A minibinder against TsaE

The target is TsaE, a tRNA threonylcarbamoyladenosine biosynthesis protein, from an unclassified member of the Microgenomates group. The site comprises its first strand, the helix that follows, and a loop and strand near the C-terminus.

Target sequence: MKQIVATRTENETEALGRQLAGRIKPGTTVALYGELGSGKTVFTRGFARGLGIAKRIISPTFILLREYQLPQSKGRLYHLDLYRVRGTEDLRSIDLIELTKEKDSLVVVEWAEKAKKYLPRKRMEISFVMVPEGRKITVKSNEALLRYIR

Starting design, a 91-residue minibinder: EEEEEEESLLLELLQVAAALKGGTGAGARIEIANDGGNEFVIFKFPENSPDAEEFERLLDRFLAAKDPAARKEAIAAILEFLEELEEEEEQ

The predicted pose of the binder on its target:
């Protein structure tokens, strides 16, 4: 499945995140790609809100990883920001492969190109491209990662 | 002024979506989403579809268009493309 969306405001990008959260199965890894300021963190904030997370979402640029308890679940949302990662040695302090295997958890990775070897082959990929009047956002996913519900 | 321009672009994409849903049952390819008063259109394609690549070219032209005539041509091309896809799928 490939989904293409044009957004004009941060509110619209955040709204896309909220809607996608209702459609994604637990145990899914979401890889985010795009230039600085392209909307990855805005999307992640909406995504977390759609999962029912009330805490403020702050990109973990300097500490690499933040985690949040999922409501009414044993699982967590893991939010990674790999912007400052320079090589694979920086990733060894995070057992990323094990995080992606937690069946009840979700993983969102900003700057996911920095960790492509450590991400599951079956993953959701979201690309954010700046365009003159907003953003073009492309979602690629295997249909097995999506809930078939309204 | 920026708000007026943004609303115009959204309205044009929503008009494409409405035309397709009203006539053909194209909802499987197009979704109009509303979340907290924020409306946007989701265009859906099979994975690795060459139709998605053509659609993206047409959409890029529309999103880059600043001249009203160019914008009108771009949205018409998107509508024609999606209508042709629906006709092929119905056959």
């Amino acid at each position: 499945m490939k989904q293409i969306v044009a957004t004009r405001t941060e509110n619209e990008t955040e709204a896309l995140g909220r809607q996608l959260a209702g459609r994604i199965k637990p145990g899914t890894t979401v890889a985010l790609y795009g230039e600085l300021g392209s909307g990855k963190t805005v999307f992640t904030r909406g995504f977390a809100r759609g999962l029912g997370i009330a805490k403020r979402i702050i990109s973990p640029t300097f500490i690499l990883l933040r985690e949040y308890q999922l409501p009414q679940s044993k699982g967590r949302l893991y939010h990674l920001d790999l912007y400052r990662v320079r090589g694979t040695e920086d990733l060894r302090s995070i057992d990323l492969i094990e995080l992606t295997k937690e069946k009840d958890s979700l993983v969102v990775v900003e700057w996911a190109e920095k960790a492509k070897k450590y991400l599951p082959r079956k993953r959701m990929e979201i690309s954010f491209v700046m365009v003159p009047e907003g953003r073009k956002i492309t979602v690629k996913s295997n249909e097995a990662l999506l809930r078939y519900i309204r | 002024e920026e708000e007026e321009e943004e609303e115009s672009l959204l309205l044009e994409l929503l008009q494409v979506a409405a035309a397709l849903k009203g006539g053909t049952g194209a909802g499987a390819r197009i979704e109009i989403a509303n979340d907290g008063g924020n409306e946007f259109v989701i265009f859906k394609f099979p994975e690795n579809s060459p139709d998605a690549e053509e659609f993206e070219r047409l959409l890029d032209r529309f999103l880059a268009a600043k001249d009203p005539a160019a914008r009108k041509e771009a949205i018409a091309a998107i509508l024609e493309f999606l209508e042709e896809l629906e006709e092929e799928e119905e056959q």

All structures and outcomes here are computed predictions, and none comes from an experiment. Each round makes one replacement in the binder and compares the result with the parent, meaning the best design so far.

Round 1 tries Phe40Val in the binder's second strand, where the phenylalanine rests on target Val5, Ala15 and Leu16. The variant scores level with the parent and is not kept. Valine touches target Glu12 instead, and binder Ala33 meets target Gln19. A smaller hydrophobic side chain appears to be enough here.

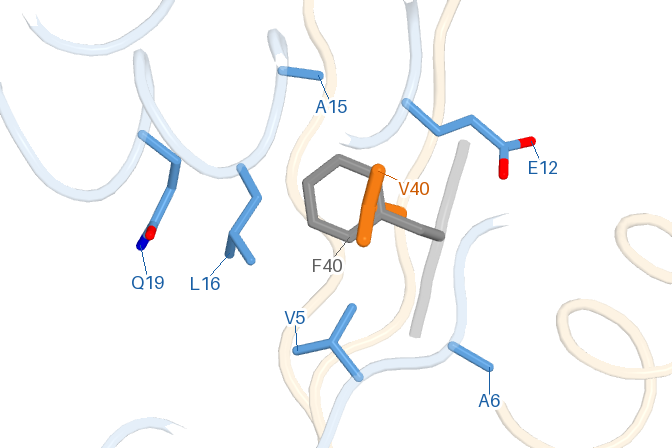
Phe40Val, with the old side chain in gray, the new one in orange and target residues, including Val5, Glu12, Ala15 and Leu16, in blue. Dashes in these pictures mark polar contacts in a single prediction; the text counts only contacts that most of the models share.

Round 2 makes Leu9Met in the binder's first helix, where leucine lies against target Glu133. The modelled interaction gets stronger, and this design becomes the parent. Methionine keeps that contact and also reaches target Ala6, Thr7 and Arg8. Its longer, unbranched chain probably fits better between these two stretches of the target.

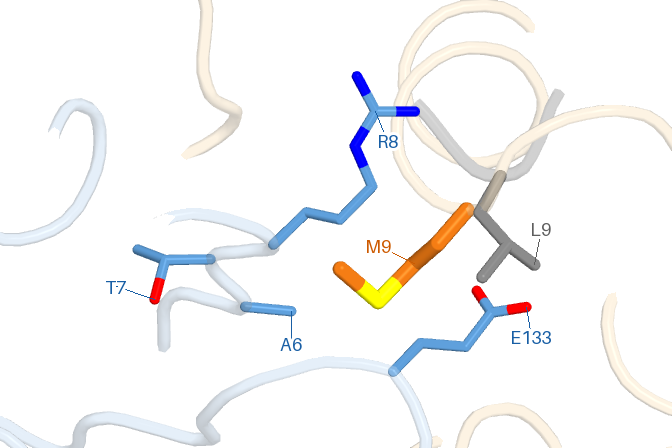
Leu9Met with target Ala6, Thr7, Arg8 and Glu133.

Round 3 changes the next residue with Leu10Thr. In the parent, this leucine only grazes target Glu12. Predicted affinity increases, so Thr10 is carried forward alongside Met9. Threonine sits against target Glu12 and hydrogen-bonds to it. Nearby, binder Ser8 meets target Arg8, while Met9 gains contact with target Val131 and a backbone hydrogen bond to target Glu133. The benefit may come from this whole segment settling more closely.

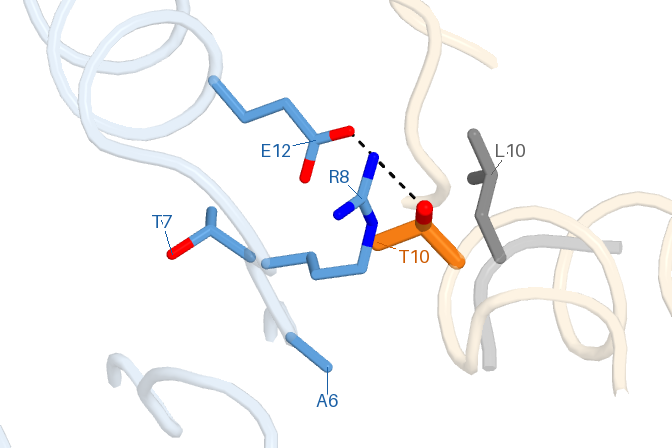
Leu10Thr with target Ala6, Thr7, Arg8 and Glu12.

Round 4 tests Lys44Gln in the second strand. The lysine touches target Met1 and Gln3 and lies near the like charge of target Arg23. The replacement is predicted to be harmless but no help, and the parent stays. Glutamine keeps the packing, removes the charge and hydrogen-bonds to target Gln3, while binder Thr10 loses its hold on target Glu12. These effects may cancel.

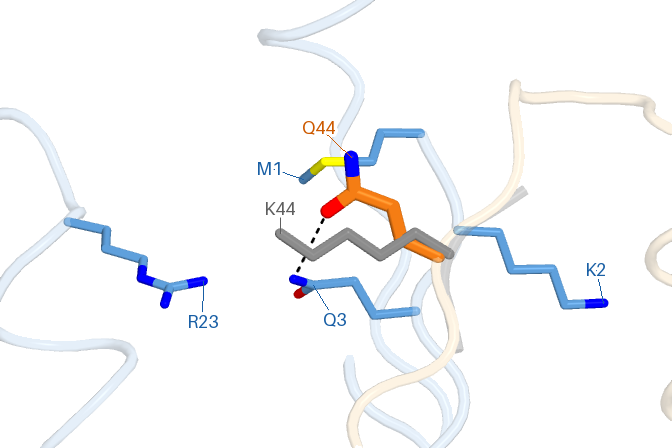
Lys44Gln with target Met1, Lys2, Gln3 and Arg23.

Round 5 puts Glu31Val into the binder's first strand, where glutamate forms a hydrogen bond with target Gln19 and a salt bridge with target Arg23. The variant scores below the parent. Valine finds no steady contact, and the hydrogen bond from binder Thr10 to target Glu12 also goes. This polar part of the target helix likely needs a partner with more reach and hydrogen-bonding ability.

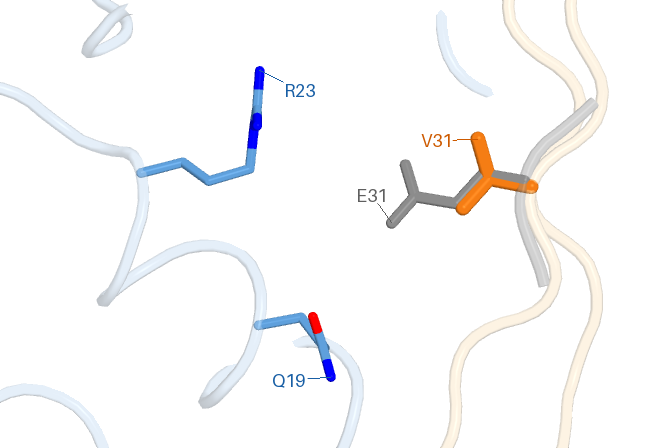
Glu31Val with target Gln19 and Arg23.

Round 6 introduces Ala52Glu in the second helix, at an alanine that scarcely reaches target Lys2. Predicted affinity is essentially unchanged, so alanine remains. Glutamate makes a salt bridge with target Lys2 and lies against it and Ile4. Meanwhile binder Phe45 loses its packing with target Ile4, as does binder Leu59 with target Lys136, which may offset the new charge pair.

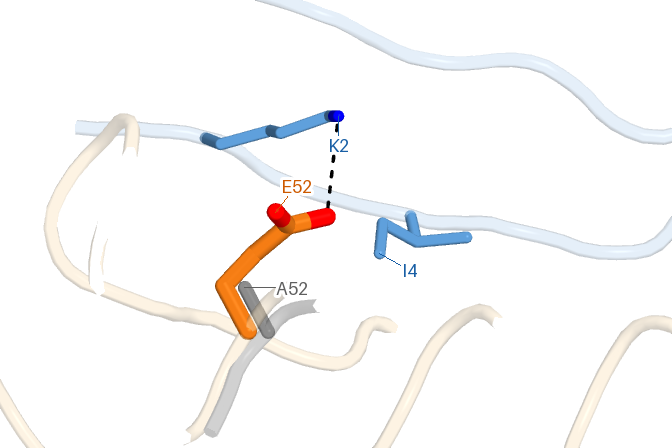
Ala52Glu with target Lys2 and Ile4.

Round 7 tries Ser8Ala in the loop before the first helix, where serine leans on target Arg8. The modelled interaction gets weaker. Alanine only brushes that arginine, and binder Met9 loses both its contact with target Val131 and its backbone hydrogen bond to target Glu133. Serine often stabilizes the start of a helix, so it may help position its neighbour.

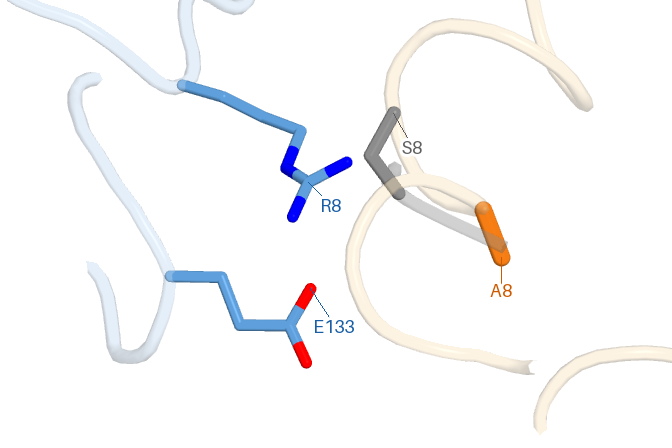
Ser8Ala with target Arg8 and Glu133.

Round 8 makes Phe55Leu in the second helix, where the ring contacts target Ile4. Predicted affinity decreases sharply. Leucine has no lasting contact with the target. Other contacts appear, including binder Leu59 with target Ile4, but binder Met9 slips from target Thr7 and Val131. The ring's bulk may both cover the isoleucine and support the wider fit.

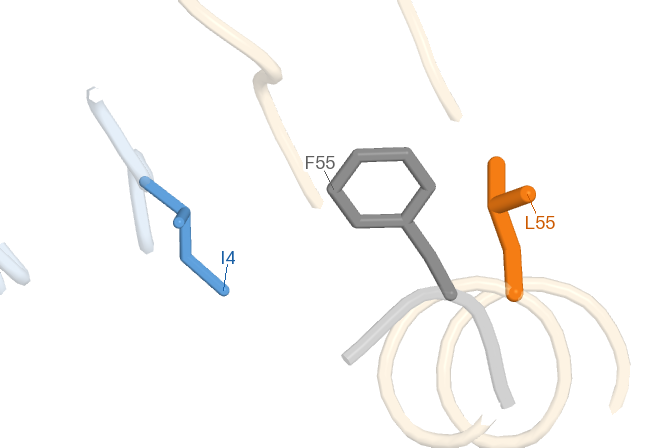
Phe55Leu with target Ile4.

Round 9 returns to the same phenylalanine beside target Ile4 with Phe55Tyr. This design is inferior to the parent by the score, though the loss is smaller than with leucine. Tyrosine also makes no steady target contact, and contacts shift along the binder's second strand and around its first helix. A ring alone seems insufficient, perhaps because the added hydroxyl is hard to accommodate.

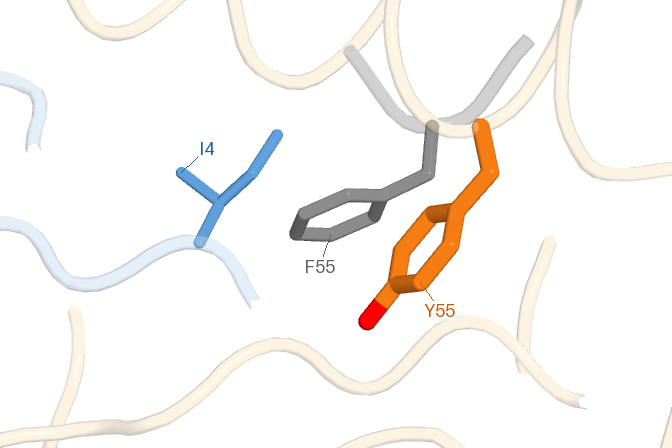
Phe55Tyr with target Ile4.

Round 10 tests Glu39Gln, at a second-strand glutamate in marginal contact with target Glu12. The modelled interaction holds steady, and the parent is retained. Glutamine is just as marginal, suggesting that the charge at this position matters little.

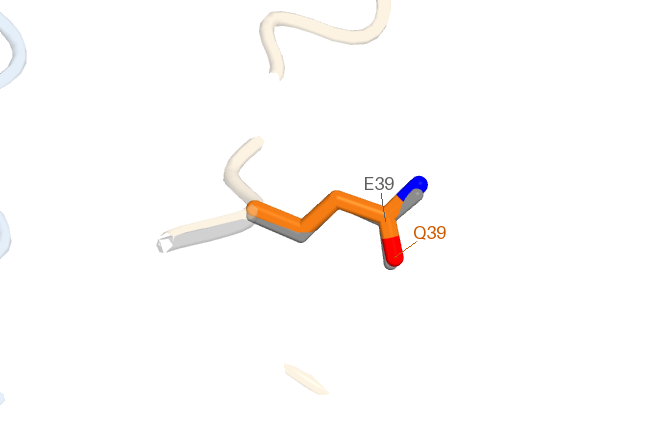
Glu39Gln, with no target residue near enough to be drawn.

Round 11 places Glu47Ser in the loop after the second strand, where glutamate skims target Met1 and Lys2. Variant and parent score about the same, so Glu47 stays. Serine hydrogen-bonds to the backbone of target Met1. At the rim of the interface, such a bond may be worth little more than one to water.

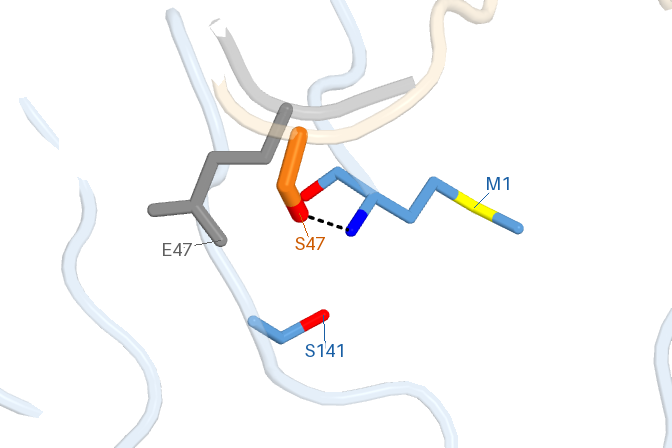
Glu47Ser with target Met1 and Ser141.

Round 12 tries Phe40His, changing the ring that covers target Val5, Ala15 and Leu16. The replacement is predicted to be very harmful. Histidine touches the same residues, although binder Met9 loses its packing with target Val131 and binder Thr10 with target Glu12. Since valine was tolerated in the starting design, the likely problem is a polar ring buried against a nonpolar patch.

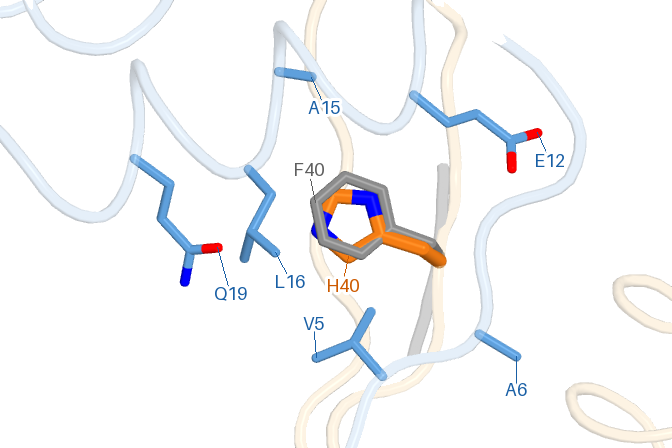
Phe40His with target residues including Val5, Ala15 and Leu16.

Round 13 makes Asp35Pro in the first strand. The aspartate lies against target Ala15 and Arg18 and forms a salt bridge with the arginine. Predicted affinity hardly moves, and the parent stands. Proline has no steady target contact, and binder Thr10 leaves target Glu12. Binder Asn34 now meets target Ala15 and binder Phe40 meets target Glu12, so a local rearrangement may compensate.

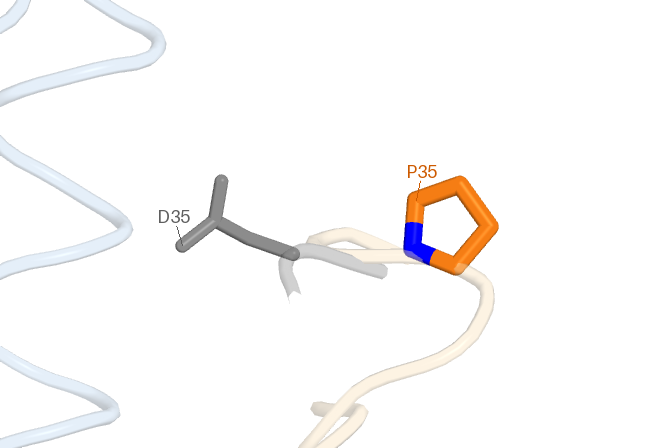
Asp35Pro, with the old binder laid onto the new pose and no target residue near enough to be drawn.

Round 14 introduces Phe43Arg in the second strand, at a residue whose backbone hydrogen-bonds to that of target Ile4. The variant scores far below the parent. It cannot be placed reliably on the target, so its contacts are unknown. Arginine could in principle make the same backbone bond, which suggests that the phenylalanine side chain helps hold the binder's strand in shape.

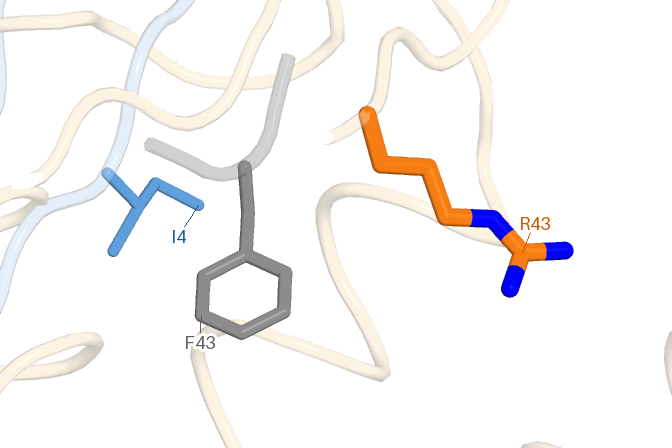
Phe43Arg with target Ile4, the variant laid onto the earlier design's pose.

Round 15 tests Arg71Trp in the third helix, where arginine forms a salt bridge with target Glu133. The modelled interaction gets much weaker. Tryptophan makes no stable target contact, binder Ser8 parts from target Arg8, and binder Met9 loses target Val131 and its backbone bond to Glu133. The salt bridge may help hold this target loop beside the binder's first helix, though tryptophan's bulk could also be to blame.

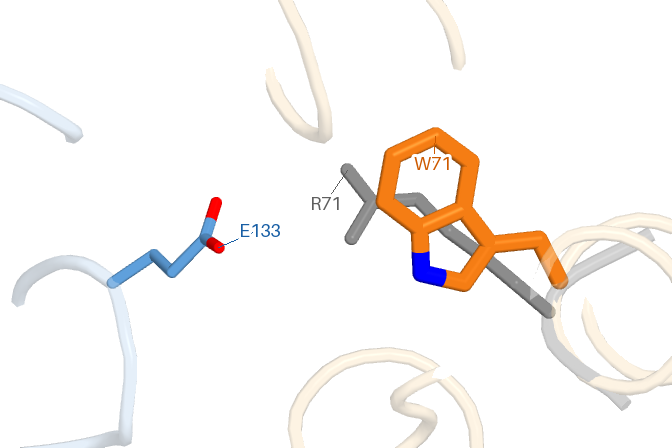
Arg71Trp with target Glu133.

Round 16 tries Asp35Ile, at the aspartate that touches target Ala15 and pairs with target Arg18. By the score, the result is inferior to the parent. Isoleucine rests on target Ala15 and Gln19, while binder Met9 loses target Gly134 and binder Thr10 loses target Glu12. Proline gave up the salt bridge and the Thr10 contacts without penalty, so the contacts do not clearly explain this result.

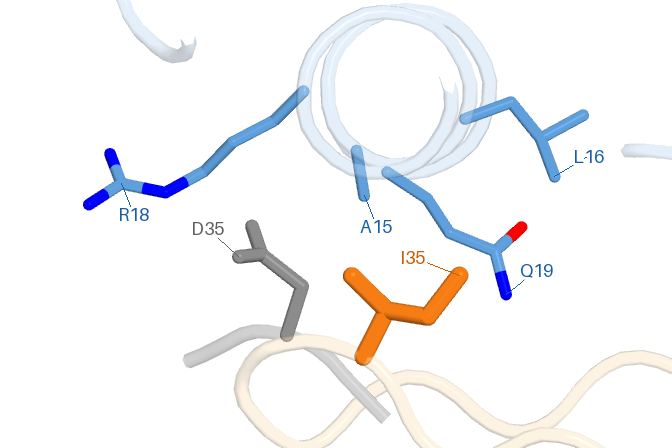
Asp35Ile with target Ala15, Leu16, Arg18 and Gln19.

The best design overall is the parent from round 3, carrying Leu9Met and Leu10Thr. It scores far above the starting design, and its interface is predicted with confidence.

Final sequence: EEEEEEESMTLELLQVAAALKGGTGAGARIEIANDGGNEFVIFKFPENSPDAEEFERLLDRFLAAKDPAARKEAIAAILEFLEELEEEEEQ

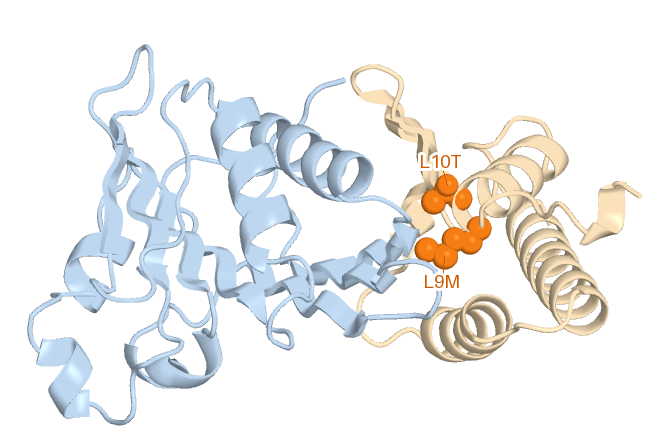
The whole final complex, with the target in pale blue, the binder in pale orange and the side chains changed by Leu9Met and Leu10Thr as orange spheres.

Against this target, the predictions favor a binder strand that pairs with the target's first strand, here through the backbones of binder Phe43 and Phe45 with target Ile4 and Lys2. Around that pairing they favor nonpolar side chains: phenylalanine at binder positions 43 and 55, and phenylalanine or valine at 40. At the start of the binder's first helix they prefer Ser8, a long and flexible Met9 that reaches the target's Val131 to Gly134 loop, and a small, polar Thr10.

The predictions also favor keeping binder Arg71 opposite target Glu133 and binder Glu31 opposite target Gln19 and Arg23. Binder Glu56 and Asp60 form salt bridges with target lysines, but neither was varied. The Asp35 salt bridge appears dispensable, although the choice of substitute matters, and new polar contacts at binder positions 44, 47 and 52 bring no predicted gain. The changes to avoid most are histidine at 40, arginine at 43, leucine at 55 and tryptophan at 71, with smaller predicted costs for alanine at 8, valine at 31, isoleucine at 35 and tyrosine at 55.